Reshaping a minibinder against a RelE/ParE family toxin

The target is a bacterial type II toxin-antitoxin system toxin of the RelE/ParE family: MPQIIISAKATRDLKNIREYLLQFNAEAAQKAAVTIIEATNQILTHPMIGKPLEDVPEYREIVRPFGSGSYTIRYRVNFDKIIILGIKHSKEKALYTL

The starting design is a 94-residue minibinder: DKKLSIEDQNKLVDFMWKLFIKILRGSDEGDNEEVIDSLISDVIDFKEKNSENEKMKKFLDKLIEILKKMKKDGASLSEVFIKLRKAFMKFIKQ

Structure prediction before any mutation:
């Protein structure tokens, strides 16, 4: 079973997502947490489940529905390590790029 | 077997979220037993601060039991993540 690690950037992404959703309601933040925990488990149990990035083939992305959009989790697989690199919501994409 | 209030459920999910982040961050340091001890301490502390809900106390006692067994068995943090996730999802889905 591979070791799974979260990067400092992905940790900040999770904090920002939680803070953003709490502005609307705690239930939304709760559902996001569950969605991301489940997606992380899928990556851990099936490391090749995500689609490889065309430009950086060791990077993969998994997409999971949430609200009217989705969460994308970007991760890397190296032998016995999985590194969660970033997490973003499709509807918040423009806000995070600024 | 009364459902958690919305407030108590939000508190639990927030706590579990922080616990999972600690698991994922802790793998970077390479001392699995130290991380598991820290998780146990966090669950005990959370249980004491939220002692008024019987259903939550039973769940938190189960988490402590799982963590102690996994420490004794020399479990990896990836195995801890999977086991705690399974227990947590079962609890919130009933």
């Amino acid at each position: 079973m591979p070791q799974i690690i979260i990067s400092a950037k992905a940790t900040r992404d999770l904090k920002n997502i939680r803070e953003y959703l709490l502005q609307f309601n705690a239930e939304a933040a709760q559902k996001a947490a569950v969605t991301i925990i489940e997606a992380t488990n899928q990556i851990l149990t099936h490391p090749m489940i995500g689609k490889p990035l065309e430009d950086v083939p060791e990077y993969r992305e998994i997409v999971r529905p949430f609200g009217s959009g989705s969460y994308t989790i970007r991760y890397r697989v190296n032998f016995d390590k999985i590194i969660i690199l970033g997490i973003k919501h499709s509807k918040e994409k423009a806000l995070y790029t600024l | 077997d009364k459902k958690l209030s919305i407030e108590d459920q939000n508190k639990l999910v927030d706590f579990m979220w922080k616990l999972f982040i600690k698991i994922l961050r802790g793998s970077d340091e390479g001392d699995n037993e130290e991380v598991i001890d820290s998780l146990i301490s966090d669950v005990i502390d959370f249980k004491e601060k939220n002692s008024e809900n019987e259903k939550m106390k039973k769940f938190l006692d189960k988490l402590i039991e799982i963590l102690k067994k996994m420490k004794k068995d020399g479990a990896s943090l990836s195995e801890v993540f999977i086991k705690l996730r399974k227990a947590f999802m079962k609890f919130i889905k009933q």

The site combines a strand near the target's N-terminus (Q3 to I6) with a helical surface. It offers hydrophobic side chains such as L14, V34, I37 and L44, interspersed with polar ones such as R18, Q30, E38 and N41. The binder meets it with helices 1 and 4.

All structures and binding effects here come from computation, not measurement. Each design makes a few replacements in the binder and is compared with the baseline, the best design up to that point.

For S78->R with I82->T, we'd expect binding to be much weaker than the starting design's. The binder's small S78 hydrogen-bonds to the target backbone at P2 and I4, and arginine gives that up for a bond to the backbone of L44. Threonine at 82 loses isoleucine's contact with target M1 and L44. Either loss could matter, and the baseline stays.

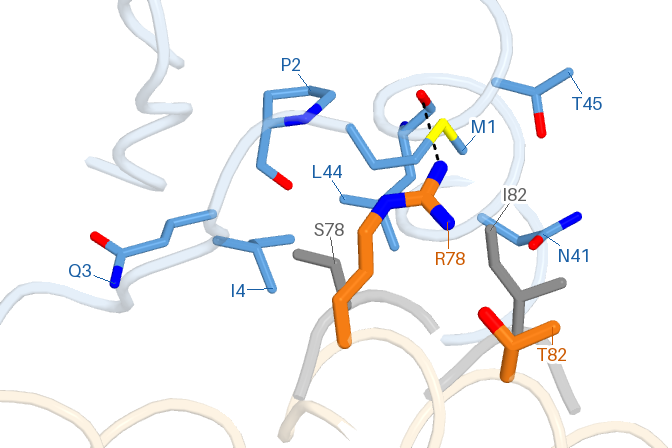
S78->R and I82->T near target M1, P2, I4 and L44, with old side chains gray, new ones orange and target residues blue. Only one of the repeated predictions is pictured each time, with dashes for its possible hydrogen bonds; only those that persist from model to model count as bonds in the text.

In the prediction, D14->N with R85->N appears to compromise binding severely. Both remove a salt bridge: binder D14 pairs with target R18, and binder R85 with target E38. The short asparagine at 85 also lets go of target I37, reaching only N41.

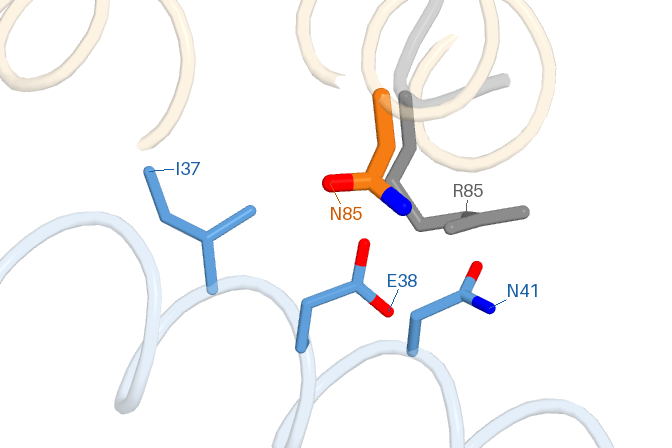
R85->N beside target I37, E38 and N41.

With W17->F and R85->Y, predicted binding goes up. Phenylalanine keeps tryptophan's contacts with target L14, A33 and I37, trading I36 for R18. Tyrosine lies along target I37, E38 and N41 as arginine did, but without the salt bridge, which suggests that covering this surface matters more than charge at 85. Both replacements enter the baseline.

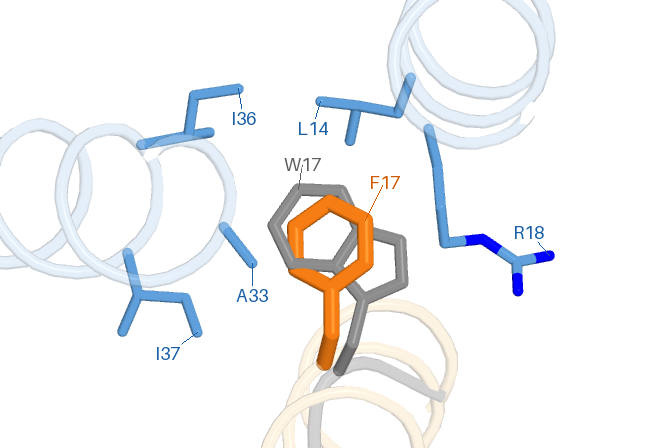
W17->F among target L14, R18, A33 and I37.

With F17->L and K93->R applied, binding is presumably enhanced. Leucine retains target L14 and I37, so an aromatic ring seems unnecessary at 17. Lysine at 93 has no steady partner, whereas arginine forms a salt bridge with target E38, which lost its partner when R85 went. That is a plausible source of the gain, though the two effects can't be separated. Both are carried forward.

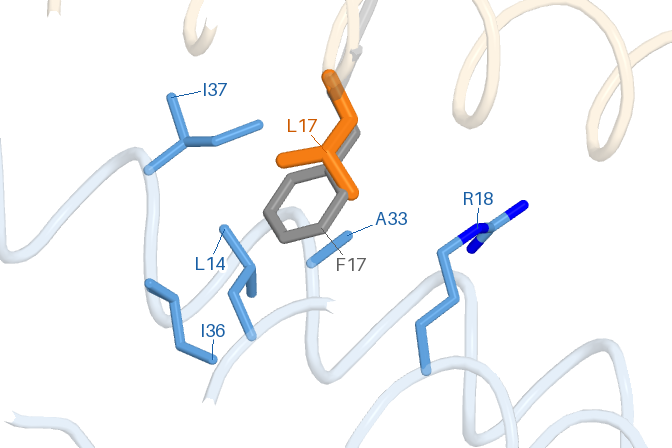
F17->L beside target L14 and I37.

For F81->L with F88->V, computed binding is far lower. The binder's F81 rests against target T40, N41 and L44, and its F88 against V34. Leucine only grazes the target and valine makes no lasting contact. Both remain hydrophobic, so the likely problem is lost bulk.

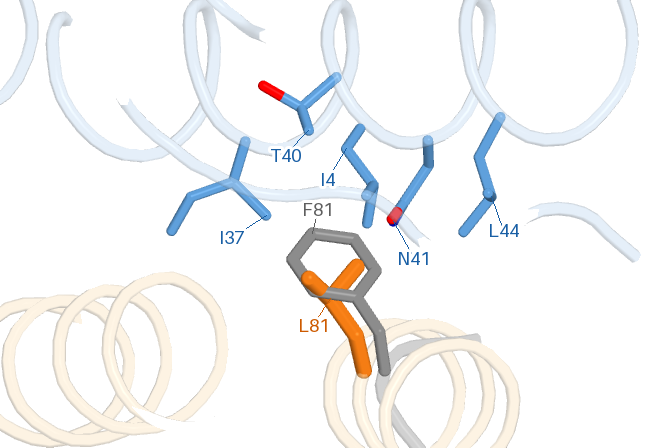
F81->L near target T40, N41 and L44.

We'd expect S78->T, F81->E and Y85->L together to bind much more weakly than the baseline. The variant can't be placed reliably on the target, so its contacts are unknown. It alters the whole stretch of helix 4 facing target I37 to L44, and a charge where the F81 ring sat could be especially costly.

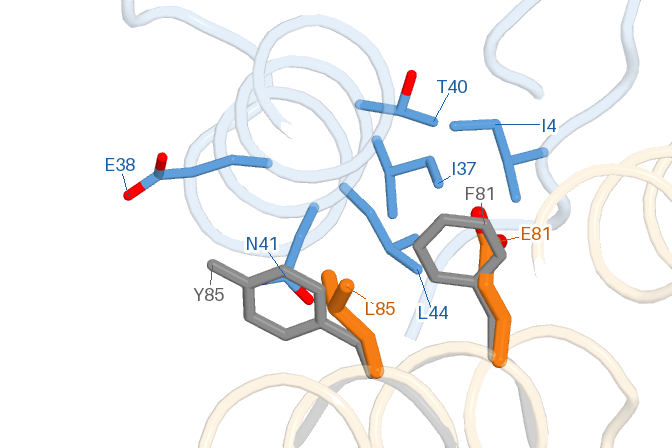
Y85->L and F81->E laid onto the earlier design's pose, near target I37, T40, N41 and L44.

L17->I with M89->Q appears to compromise modelled binding badly. Isoleucine, which branches closer to the backbone than leucine, touches target A33 instead of L14 and I37. Glutamine at 89 loses methionine's contact with target V34. Each helix thus gives up some hydrophobic contact.

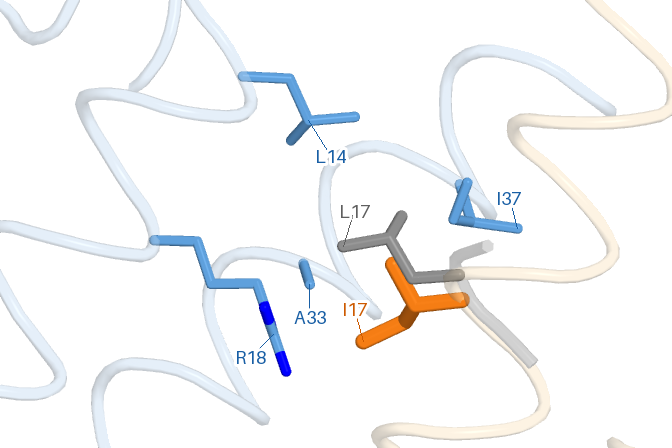
L17->I among target L14, A33 and I37.

With Q9->K and S27->G, predicted binding stays put. Lysine at 9 settles against target Q30, which glutamine only brushed. Glycine at 27 keeps the backbone hydrogen bond to target Q3 but loses the serine side chain's contacts with Q3 and I4. These edge positions look tolerant, and neither replacement is kept.

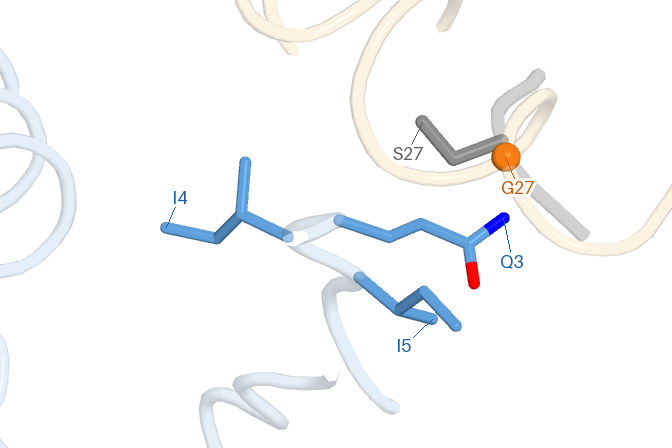
S27->G beside target Q3, I4 and I5.

Apply L24->M and F88->K, and binding is presumably much reduced. Methionine stays on the target strand, adding I5 but losing the helical T40. Lysine scarcely reaches target V34, and the binder's nearby M89 and I92 lose V34 too, while R93 loses its salt bridge to E38. The ring at 88 may help seat this whole end of helix 4.

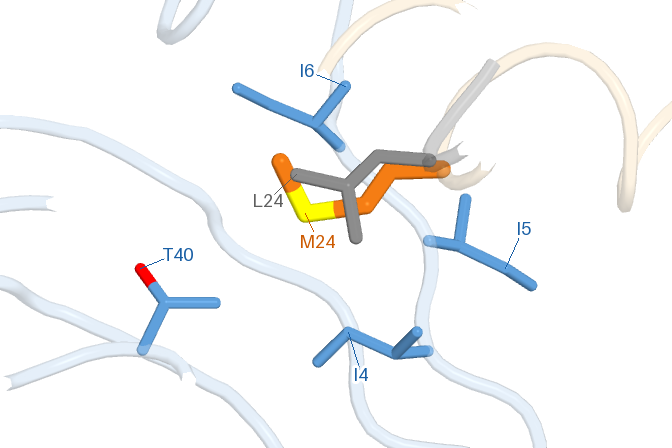
L24->M against target I4, I5, I6 and T40.

For V13->A, L17->D and S78->R, computed binding is far lower. No trustworthy arrangement of the complex emerges. Aspartate puts a charge where leucine met target L14 and I37, a likely penalty, but alanine also shortens the side chain facing target Q30, and arginine again displaces the small serine at 78.

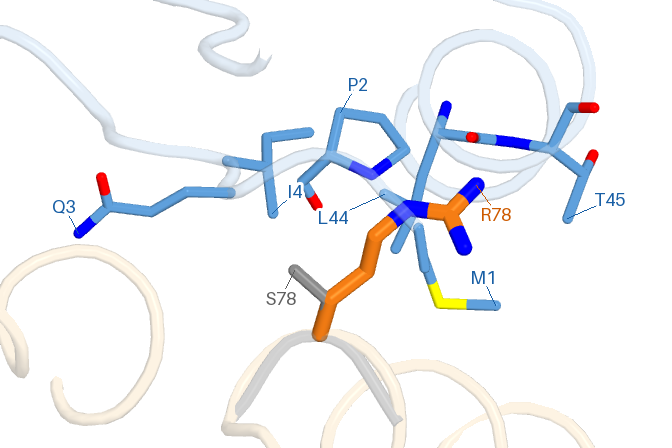
S78->R laid onto the earlier design's pose, near target M1, P2, I4 and L44.

For F20->V with M89->Q, we'd expect weaker binding than the baseline's. Valine still reaches target I37, though with less surface to offer. Glutamine again loses target V34 and only brushes E38. Both designs with Q89 fall behind, which hints that a polar amide suits this spot poorly, although neither tests it alone.

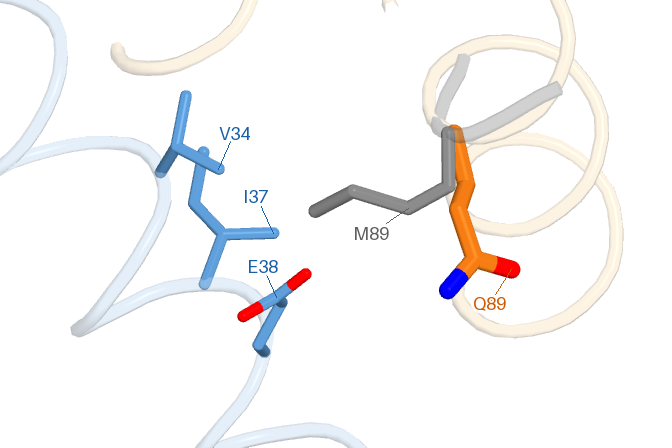
M89->Q near target V34, I37 and E38.

The combination of D14->E, F20->Q and M89->F appears to compromise predicted binding heavily. Glutamate keeps the salt bridge to target R18, glutamine still touches I37, and phenylalanine covers V34 and E38. The backbone hydrogen bond from binder L24 to target I6 disappears, but the contacts explain little of so large a drop. Setting a polar group against target I37 is one possible cost.

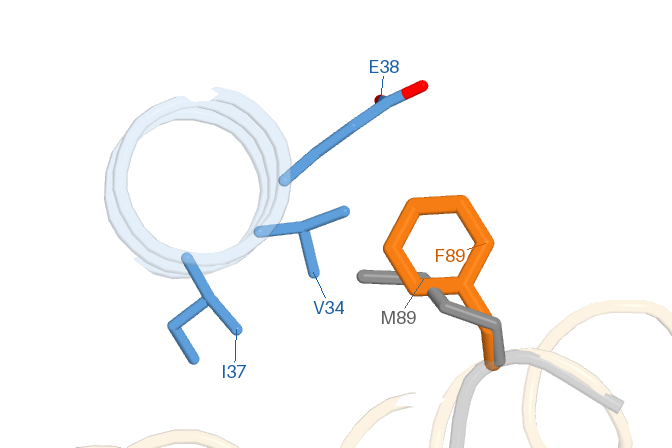
M89->F beside target V34, I37 and E38.

With L24->Y, F88->Y and R93->M, modelled binding goes down sharply. Tyrosine at 24 spans target I4, I5, I6 and T40 but lacks the backbone bond to I6. Tyrosine at 88 lightly touches target Q30, V34 and I37. Methionine at 93 cannot form the salt bridge to target E38 and finds no other steady contact.

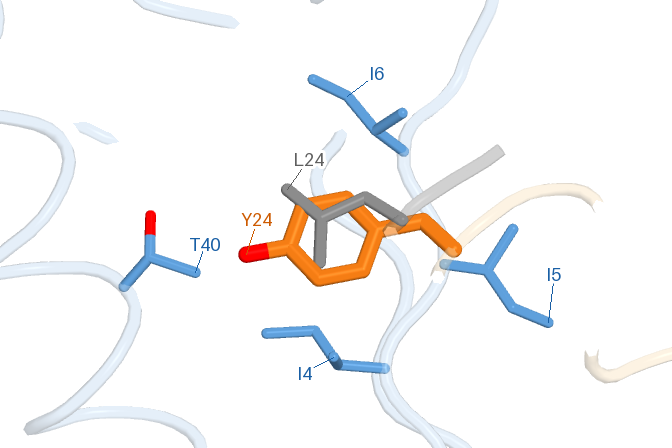
L24->Y against target I4, I5, I6 and T40.

With N10->I, K18->D and R25->Q applied, binding is presumably maintained. Isoleucine at 10 gains contact with target A26, and aspartate at 18 forms a salt bridge with target R18. Glutamine at 25 skims target I6 and T11 as arginine did. The new contacts bring no clear net benefit, so the baseline is unchanged.

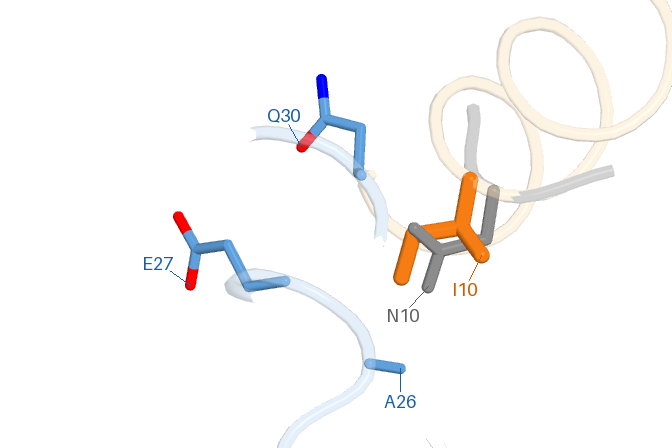
N10->I near target A26, E27 and Q30.

For L24->F, I82->V and F88->Y, computed binding is higher. Phenylalanine covers target I4, I5, I6 and T40, giving up the backbone bond to I6. Valine at 82 keeps only target M1, and Y88 again touches lightly. Elsewhere, binder I6 meets target A26 and E27, and binder N10 meets target L22. All three replacements join the baseline.

The earlier design with Y24 shows much the same contacts and also carries Y88, yet fares far worse. The difference could lie in its hydroxyl at 24, which may be awkward on a hydrophobic patch, in its missing R93, or in its having isoleucine at 82.

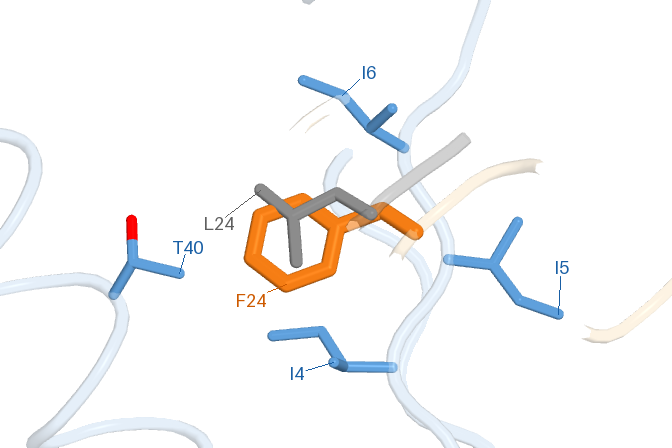
L24->F against target I4, I5, I6 and T40.

We'd expect I6->K, S27->G and A87->S to give weaker binding than the new baseline. Lysine at binder position 6 trades contact with target A26 and E27 for a salt bridge to E27, while binder Q9 loses target Q30 and binder N10 loses R18 and L22. Glycine at 27 makes a backbone bond to target Q3, and position 87 has no steady contact either way. An exposed salt bridge may be poor compensation for loosening the start of helix 1.

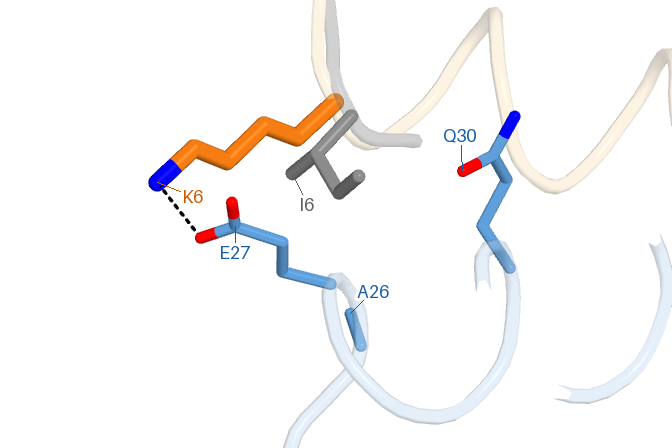
I6->K near target A26, E27 and Q30.

I6->L with F24->W appears to be neutral for predicted binding. Leucine preserves the contacts with target A26 and E27. Tryptophan covers the same target residues as phenylalanine and restores the backbone bond to target I6. There seems to be room for a larger ring, but no evident reward, and neither replacement is kept.

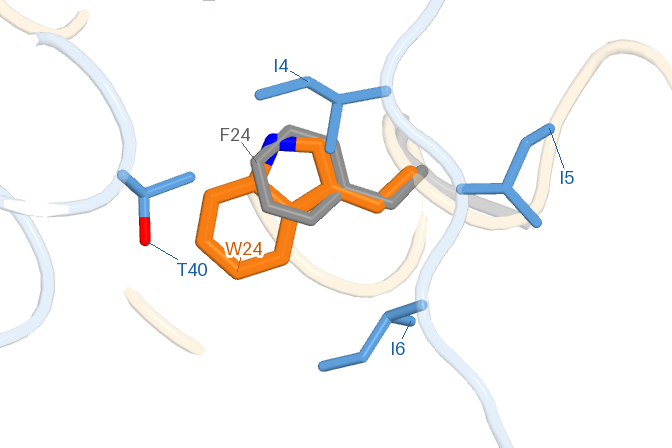
F24->W against target I4, I5, I6 and T40.

With K18->D and Y88->V, modelled binding goes down a long way. Aspartate at 18 finds no steady partner this time. Valine loses tyrosine's light contacts with target Q30, V34 and I37, and neighboring binder M89 loses target E38. Since D18 was tolerated earlier and V88 appears in another large loss, suspicion falls on 88, where a ring may matter more than its slight contacts suggest.

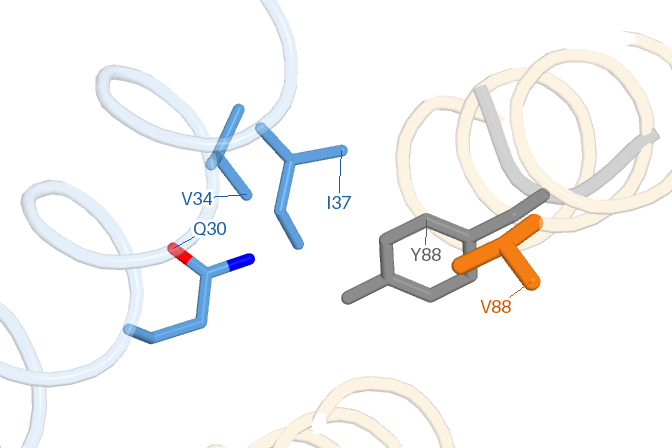
Y88->V near target Q30, V34 and I37.

With R25->K and S27->G applied, binding is presumably maintained. Lysine exchanges arginine's hydrogen bond to target T11 for contact with target I6, and glycine grazes target Q3 just as serine does. The baseline stays.

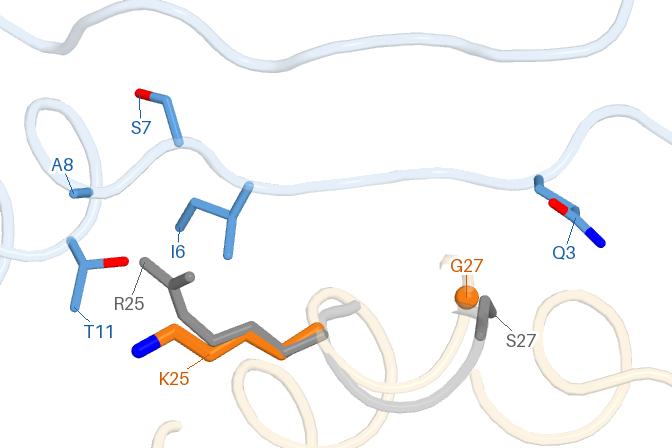
R25->K and S27->G near target Q3, I6 and T11.

The best design overall is therefore the baseline carrying W17->L, L24->F, I82->V, R85->Y, F88->Y and K93->R. It is predicted to bind far better than the start, with a confidently modelled interface: DKKLSIEDQNKLVDFMLKLFIKIFRGSDEGDNEEVIDSLISDVIDFKEKNSENEKMKKFLDKLIEILKKMKKDGASLSEVFVKLYKAYMKFIRQ

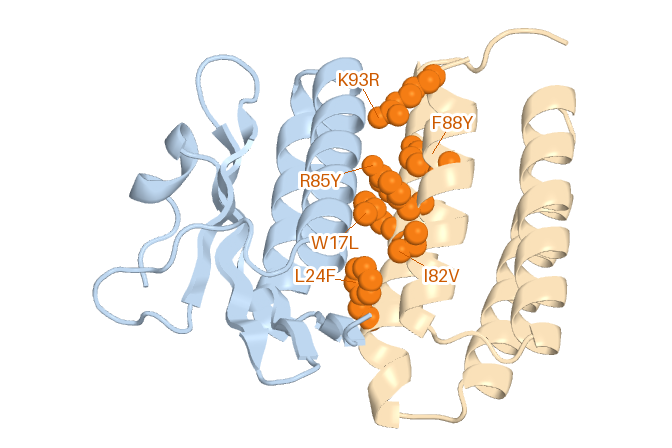
The final complex, with the target pale blue, the binder pale orange and side chains that differ from the start as orange spheres.

The predictions favor a mostly hydrophobic interface shared between the two helices, with the caveat that every design changes several positions at once. On helix 1, they favor leucine at 17 against target L14 and I37, phenylalanine at 20 against I37, and phenylalanine or tryptophan at 24 across the target strand and T40. Isoleucine or leucine at binder position 6 suits target A26 and E27.

On helix 4, they favor a small serine at 78 bonding to the target backbone, valine or isoleucine at 82 beside target M1, and rings at 81, 85 and 88 along the target helix from V34 to L44. Methionine at 89 and isoleucine at 92 cover target V34. The best design flanks this surface with salt bridges from binder D14 to target R18 and from binder R93 to target E38.

Binder positions 9, 18, 25 and 27 look forgiving, and an extra salt bridge at the edge is no guarantee of a predicted gain. The changes to avoid, going by the designs that lose ground, are shrinking the helix 4 rings, putting arginine at 78, and placing polar or charged side chains at 17, 20, 81 or 89.